An arginine in a loop of the target, Protein RnfH, offers a binder both a charged side chain and an exposed backbone, beside a tyrosine and a patch of β-strands. The binder is a helical miniprotein of 63 residues.

Target sequence: MNELIEIEVVYGRPDKQVLLSLSVPVGSTLEDCIKLSGITTHFPEIIPSEAMVGIFSRADKLSSIVKAGDRIEIYRPLTADPKEMRKLRAAKMSKK

Starting binder: GRLRRRERRMIRATDRALRRLLRRARAKGIPVTDSVWARAFAYAQDLVFTGDESVADEFDAAV

Folding the sequences together gives this model.
């Protein structure tokens, strides 16, 4: 495969967001695109082989093949306790 | 599996939250640029994860 297609990769937290555009070979997987984009240098917490991903707000597999014009959405890891997150946010908001 | 179903539910919920935040931005006359979209995407995830409606207010203030 030597034909290239244009795709995007996006990830972010409220304090920082990065959207990257790149050309990848036809036949590239979502995982390939995440690695090639270099988005992990902006967000070291991203693990391309384990990332939760979607395209146009629909869940997809890392092994799926991208199409020209796709925007790969990388979702944040589910590593924090939701109850602790809510407590931290509530405490932060009350101090403002 | 169970984790995959949870992931799909999370992504659908995030989509609903994202669309809601973008509607709020448009109602204020804010065009949905890539930067506004990416910010809404990040805030939508927090909104879904925490269930804290103040996250929507934080997004409004940020755009």
């Amino acid at each position: 495969m030597n034909e290239l297609i244009e795709i995007e990769v996006v990830y972010g937290r409220p304090d920082k967001q990065v959207l990257l555009s790149l050309s990848v070979p036809v036949g590239s997987t979502l995982e390939d695109c995440i690695k090639l984009s270099g988005i992990t240098t902006h967000f070291p917490e991203i693990i391309p082989s384990e990332a939760m991903v979607g395209i146009f707000s629909r869940a997809d597999k890392l092994s799926s093949i991208v199409k020209a014009g796709d925007r790969i959405e990388i979702y944040r890891p589910l590593t924090a306790d939701p109850k602790e997150m809510r407590k931290l946010r509530a405490a932060k908001m009350s101090k403002k | 599996g169970r984790l995959r179903r949870r992931e799909r539910r999370m992504i659908r919920a995030t989509d609903r939250a994202l669309r809601r935040l973008l509607r709020r931005a448009r109602a204020k006359g804010i065009p949905v640029t890539d930067s506004v979209w990416a910010r809404a995407f990040a805030y939508a995830q927090d909104l879904v994860f925490t269930g804290d409606e103040s996250v929507a207010d934080e997004f409004d203030a940020a755009v």

All structures and binding outcomes here are computed predictions, not measurements. The binder's first helix lies against target Met52, Tyr75 and Leu78, while its second crosses the strands and reaches that arginine, Arg76. Each round makes one or two swaps in the running best binder, and they carry forward only if the design improves.

Round 1 pairs Leu3→Tyr with Asp46→Thr. Leu3, in the first helix, has no steady partner; Asp46, in the second, touches target Pro14 and forms a salt bridge with Arg76. The predicted effect is positive, and both swaps stay. Thr46 hydrogen-bonds to target Arg76 and meets Glu84, while Tyr3 finds no lasting contact. Threonine is the likelier contributor, though the pairing leaves that unproven.

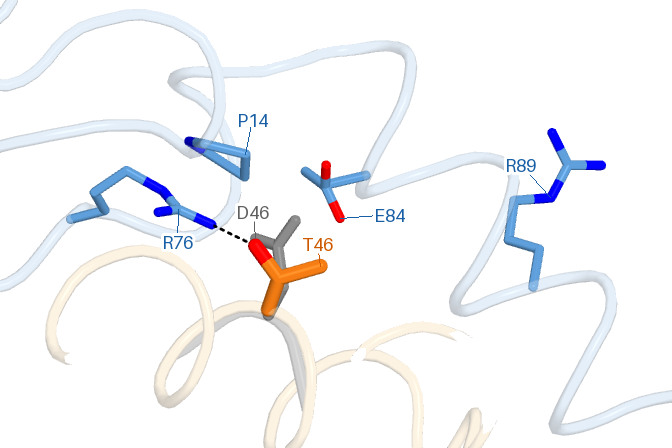
Asp46→Thr, with the old side chain gray, the new one orange, and target Pro14, Arg76, Glu84 and Arg89 blue. Only one of the repeated predictions is pictured each time, with dashes for its possible hydrogen bonds; the text follows the consensus of the predictions, so the two can differ.

Round 2 tries Ser35→Arg at a second-helix position with no regular target contact. The predicted effect is neutral, so serine remains. Arginine finds no partner either, which probably explains the indifference.

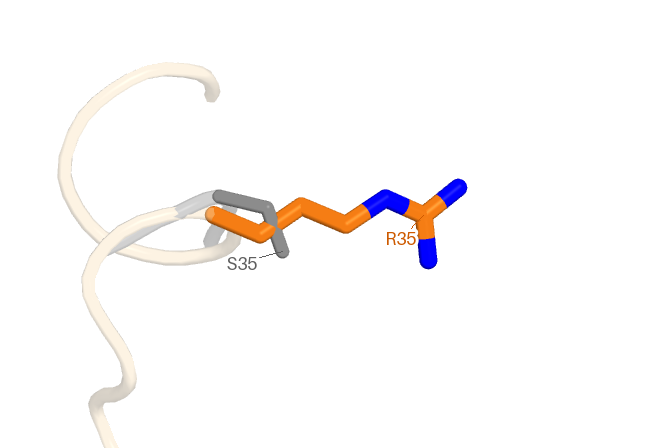
Ser35→Arg, with no target residue near enough to show.

In round 3, Glu58→Trp replaces a third-helix residue that only grazes target Lys87. The prediction hardly moves, and the swap is dropped. Tryptophan rests against target Leu88 and Lys92, but binder Thr46 and Thr50 lose contacts, so gains and losses may cancel.

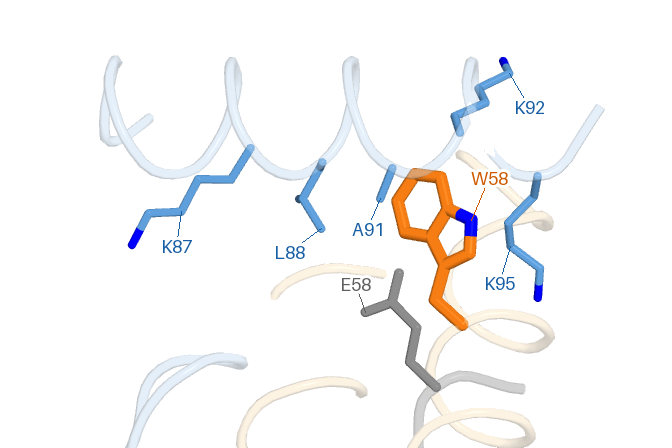
Glu58→Trp beside target Lys87, Leu88 and Lys92.

Round 4 makes Phe49→Glu in the second helix, where the ring leans on target Leu78. Its predicted effect is positive, and Glu49 joins the running best. The glutamate forms a salt bridge with target Arg76. Giving that arginine a countercharge, which it lost with binder Asp46, appears to be worth more than the hydrophobic contact.

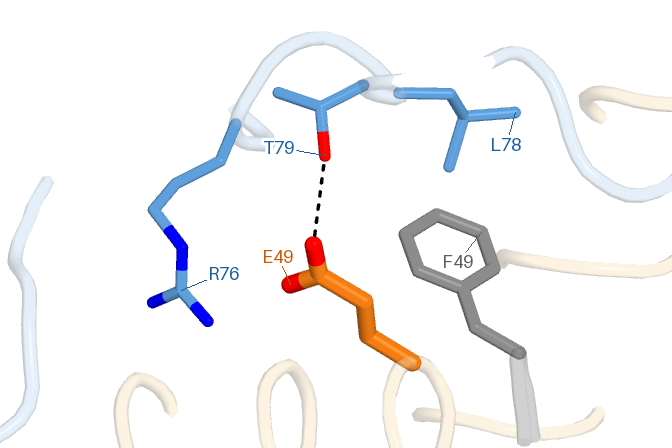
Phe49→Glu with target Arg76, Leu78 and Thr79.

Round 5 combines Ala38→Lys and Ala42→Trp in the second helix. Ala38 touches target Gln17; Ala42 sits against target Gly12 and Arg13, its backbone hydrogen-bonded to Arg76. The predicted effect is strongly negative, and both alanines remain. Lys38 and Trp42 bond to the target backbone at Gln17 and Arg13 respectively, but the Ala42 bond is gone and binder Arg39 and Tyr43 lose their contacts. Bulk here may keep the helix from seating closely.

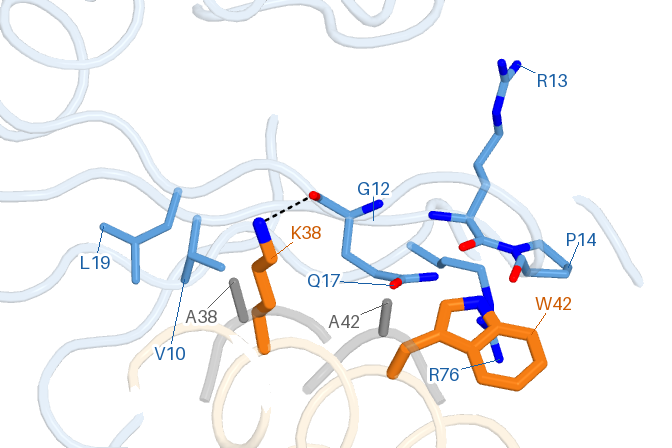
Ala42→Trp and Ala38→Lys among target Gly12, Arg13, Pro14, Gln17 and Arg76.

Round 6 brings Tyr3→Val and Arg39→Thr. Tyr3 has no settled contact, and Arg39, in the second helix, lies against target Gln17. The predicted effect is neutral, and neither is kept. Val3 stays unengaged and Thr39 hydrogen-bonds to the same glutamine, apparently an even trade.

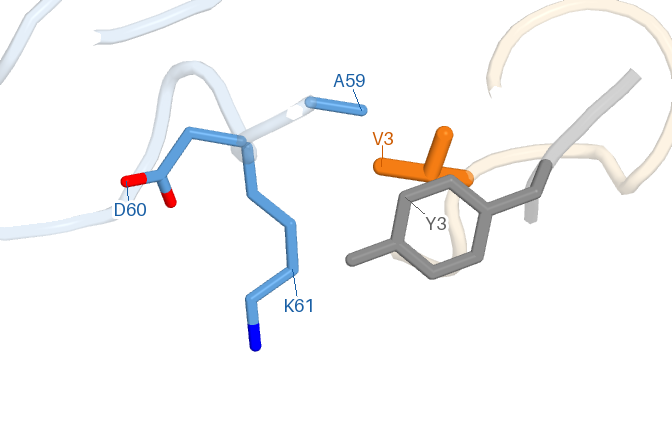
Tyr3→Val near target Ala59, Asp60 and Lys61.

Round 7 alters the first helix with Ile11→His and Asp15→Leu. Ile11 nestles among target Met52, Arg58, Ala59 and Tyr75, and Asp15 hydrogen-bonds to target Ser57. A large negative effect is predicted, so the pair is discarded. His11 loses touch with target Arg58, and Leu15 meets Ser57 without the bond. A polar ring may suit this largely hydrophobic patch poorly, although either swap could be responsible.

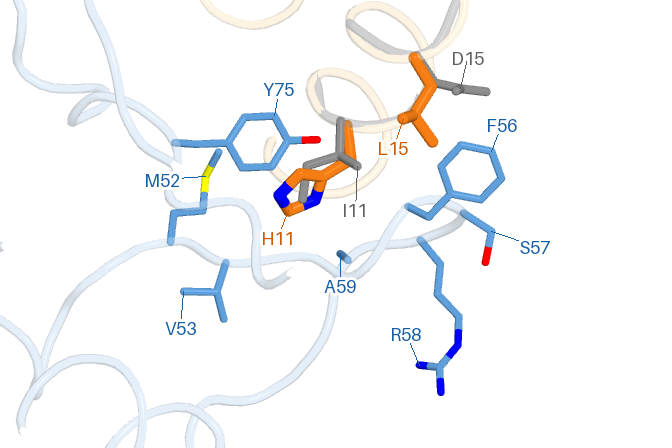
Ile11→His and Asp15→Leu with target Met52, Ser57, Arg58, Ala59 and Tyr75, the old binder overlaid on the new pose.

Round 8 tests Thr46→Val, at the residue whose side chain hydrogen-bonds to target Arg76. The predicted effect is negative, and threonine stays. Valine touches target Pro14 and Arg89, but Arg76 loses its bonds to both binder position 46 and the Ala42 backbone. Since valine is nearly threonine's shape, the hydroxyl is probably what matters.

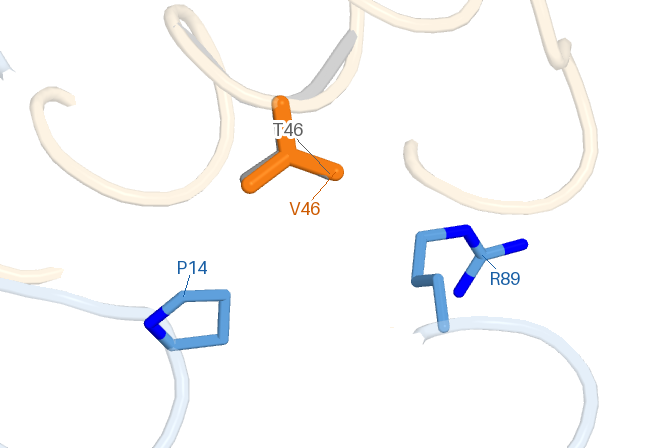
Thr46→Val with target Pro14 and Arg89, the old binder overlaid on the new pose.

Round 9 replaces the same partner of target Arg76 through Thr46→Phe. Here too the predicted effect is negative, and the swap is set aside. The ring lies against target Pro14 and Arg89, and binder Asp52 gains a salt bridge to Arg89. These additions seemingly cannot repay the loss of the same Arg76 hydrogen bonds.

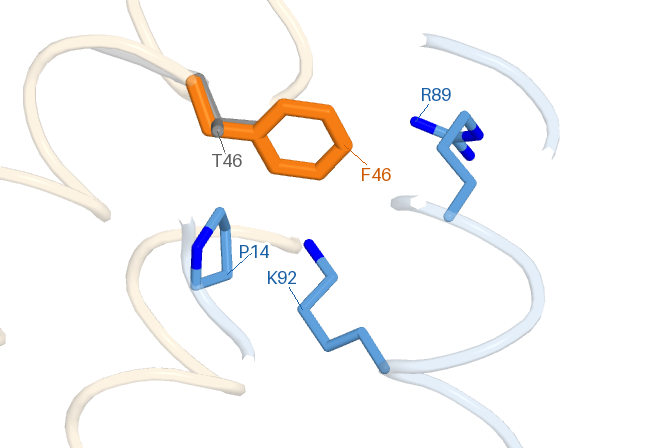
Thr46→Phe with target Pro14, Arg89 and Lys92, the old binder overlaid on the new pose.

Round 10 joins Ala38→Ser, next to target Gln17, with Thr46→Gln, at the bond to target Arg76. Together they have a negative predicted effect and are dropped. Both contacts survive, and Gln46 also touches target Pro14, while binder Trp37 parts from target Glu73. The contacts give no clear explanation; glutamine's flexibility or serine's polarity could carry a cost.

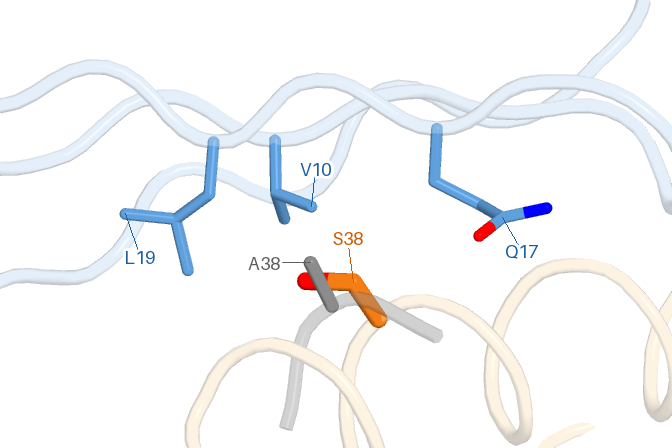
Ala38→Ser beside target Val10, Gln17 and Leu19.

In round 11 the swaps are Tyr3→Phe and Met10→Arg. Tyr3 lacks a steady partner, while Met10, in the first helix, touches target Met52, Tyr75 and Leu78. The prediction is essentially unchanged, and the running best stands. Phe3 remains free. Arg10 keeps the methionine and leucine contacts and hydrogen-bonds to the backbone of target Arg76, so its long aliphatic stem may stand in for methionine.

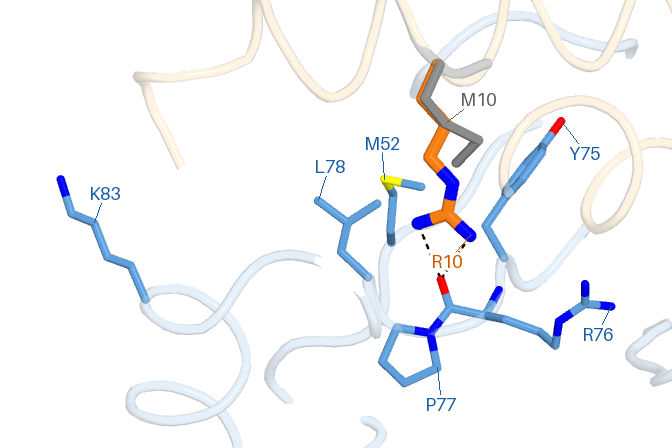
Met10→Arg with target Met52, Tyr75, Arg76 and Leu78.

Round 12 makes Gly1→Ser at the binder's free tip and Thr46→Tyr at its link to target Arg76. The predicted effect comes out negative, and neither carries forward. Ser1 engages nothing, while Tyr46 rests on target Pro14. The Arg76 bonds from binder positions 42 and 46 vanish again, the likeliest cause.

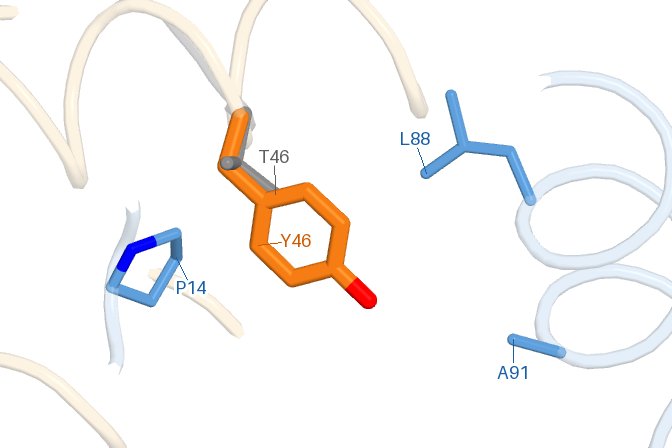
Thr46→Tyr with target Pro14, Leu88 and Ala91, the old binder overlaid on the new pose.

Round 13 couples Asp34→Met with Ala38→His. Asp34, early in the second helix, forms a salt bridge with target Arg71, touches Leu19 and lies near the like-charged Glu8; binder Ala38 meets target Gln17. The predicted effect is sharply negative, and both are rejected. Met34 contacts target Leu19 and Arg71 without charge pairing, and His38 presses against target Val10 and Gln17 through Leu19, bonding to the Tyr11 backbone. The lost salt bridge and crowding may both contribute.

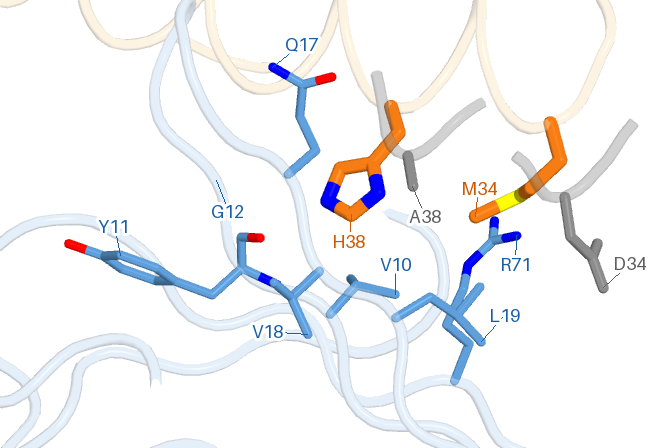
Ala38→His and Asp34→Met among target Val10, Tyr11, Gln17, Leu19 and Arg71.

Round 14 changes only the partner of target Arg71, with Asp34→Leu. This is negative in the prediction, so aspartate stays. Leucine merely brushes target Leu19 and Arg71, suggesting that the salt bridge outweighs any repulsion from target Glu8.

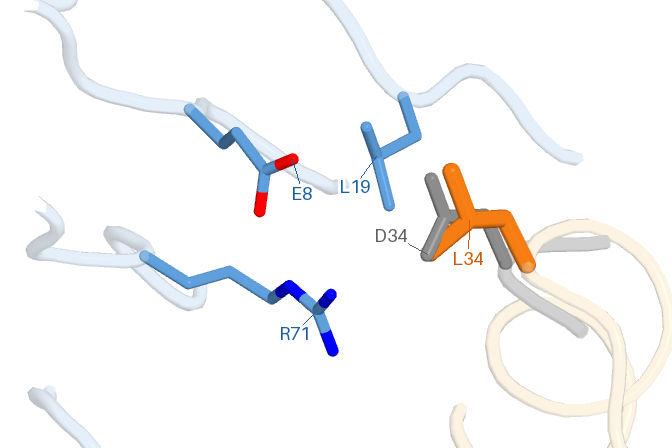
Asp34→Leu with target Glu8, Leu19 and Arg71.

Round 15 combines Ile11→Ser, in the patch around target Met52 and Tyr75, with Asp34→Ile, opposite target Arg71. The predicted effect is heavily negative, and the pair is abandoned. The binder cannot be placed reliably, so no new contacts can be read. Weakening an anchor on each contacting helix is a plausible cause.

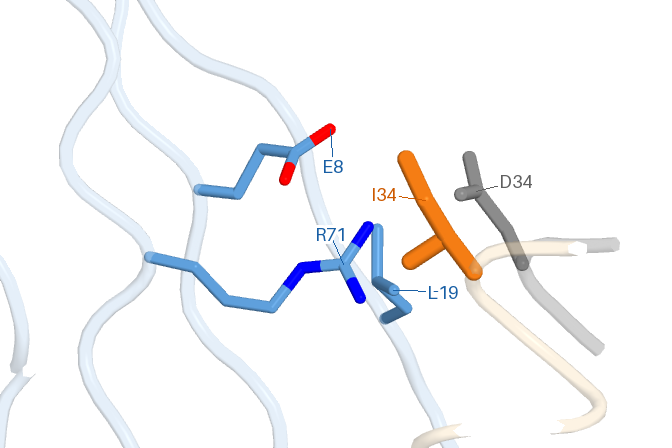
Asp34→Ile with target Glu8, Leu19 and Arg71, the variant overlaid on the earlier design's pose.

Round 16 makes Met10→Gln and Asp15→Gly. Met10 lies against target Met52, Tyr75 and Leu78, and Asp15 hydrogen-bonds to target Ser57. The predicted effect is positive, and both are adopted. Gln10 retains only target Leu78, and Gly15 scarcely reaches Ser57. These sparser contacts do not explain the gain, and neither swap can be credited alone.

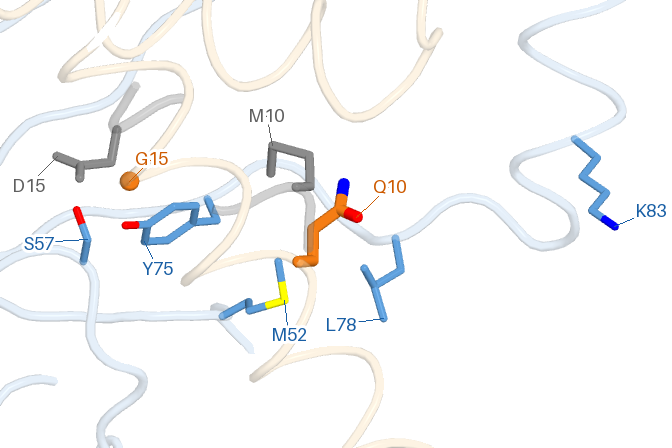
Met10→Gln and Asp15→Gly with target Met52, Ser57, Tyr75 and Leu78.

The best design overall carries Leu3→Tyr, Met10→Gln, Asp15→Gly, Asp46→Thr and Phe49→Glu. Their combined predicted effect is strongly positive relative to the start, and the interface is modelled with confidence.

Final binder: GRYRRRERRQIRATGRALRRLLRRARAKGIPVTDSVWARAFAYAQTLVETGDESVADEFDAAV

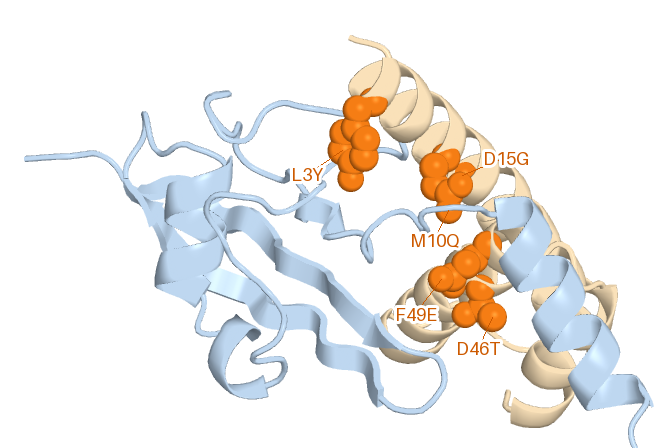
The final complex, with the target pale blue, the binder pale orange and side chains that differ from the start as orange spheres.

The predictions favor a binder that surrounds target Arg76 with polar partners: a small hydroxyl side chain at binder position 46, a carboxylate at 49, the backbone of Ala42, and Gln45 bonding to the arginine's backbone. They also favor an acid at binder position 34, facing target Arg71. From paired swaps only, they appear to prefer a branched hydrophobic residue at 11, against target Met52 and Tyr75, and alanines at 38 and 42. Binder Trp37 and Phe41 cover the strands around target Val10, although neither is varied here.

Binder positions 3, 10, 35, 39 and 58 look more tolerant, and the hydrogen bond from position 15 seems dispensable. The changes to avoid, on these predictions, are hydrophobic replacements at 34 or 46 and probably polar residues at 11 or bulk at 38 and 42, even when the larger side chain touches more of the target.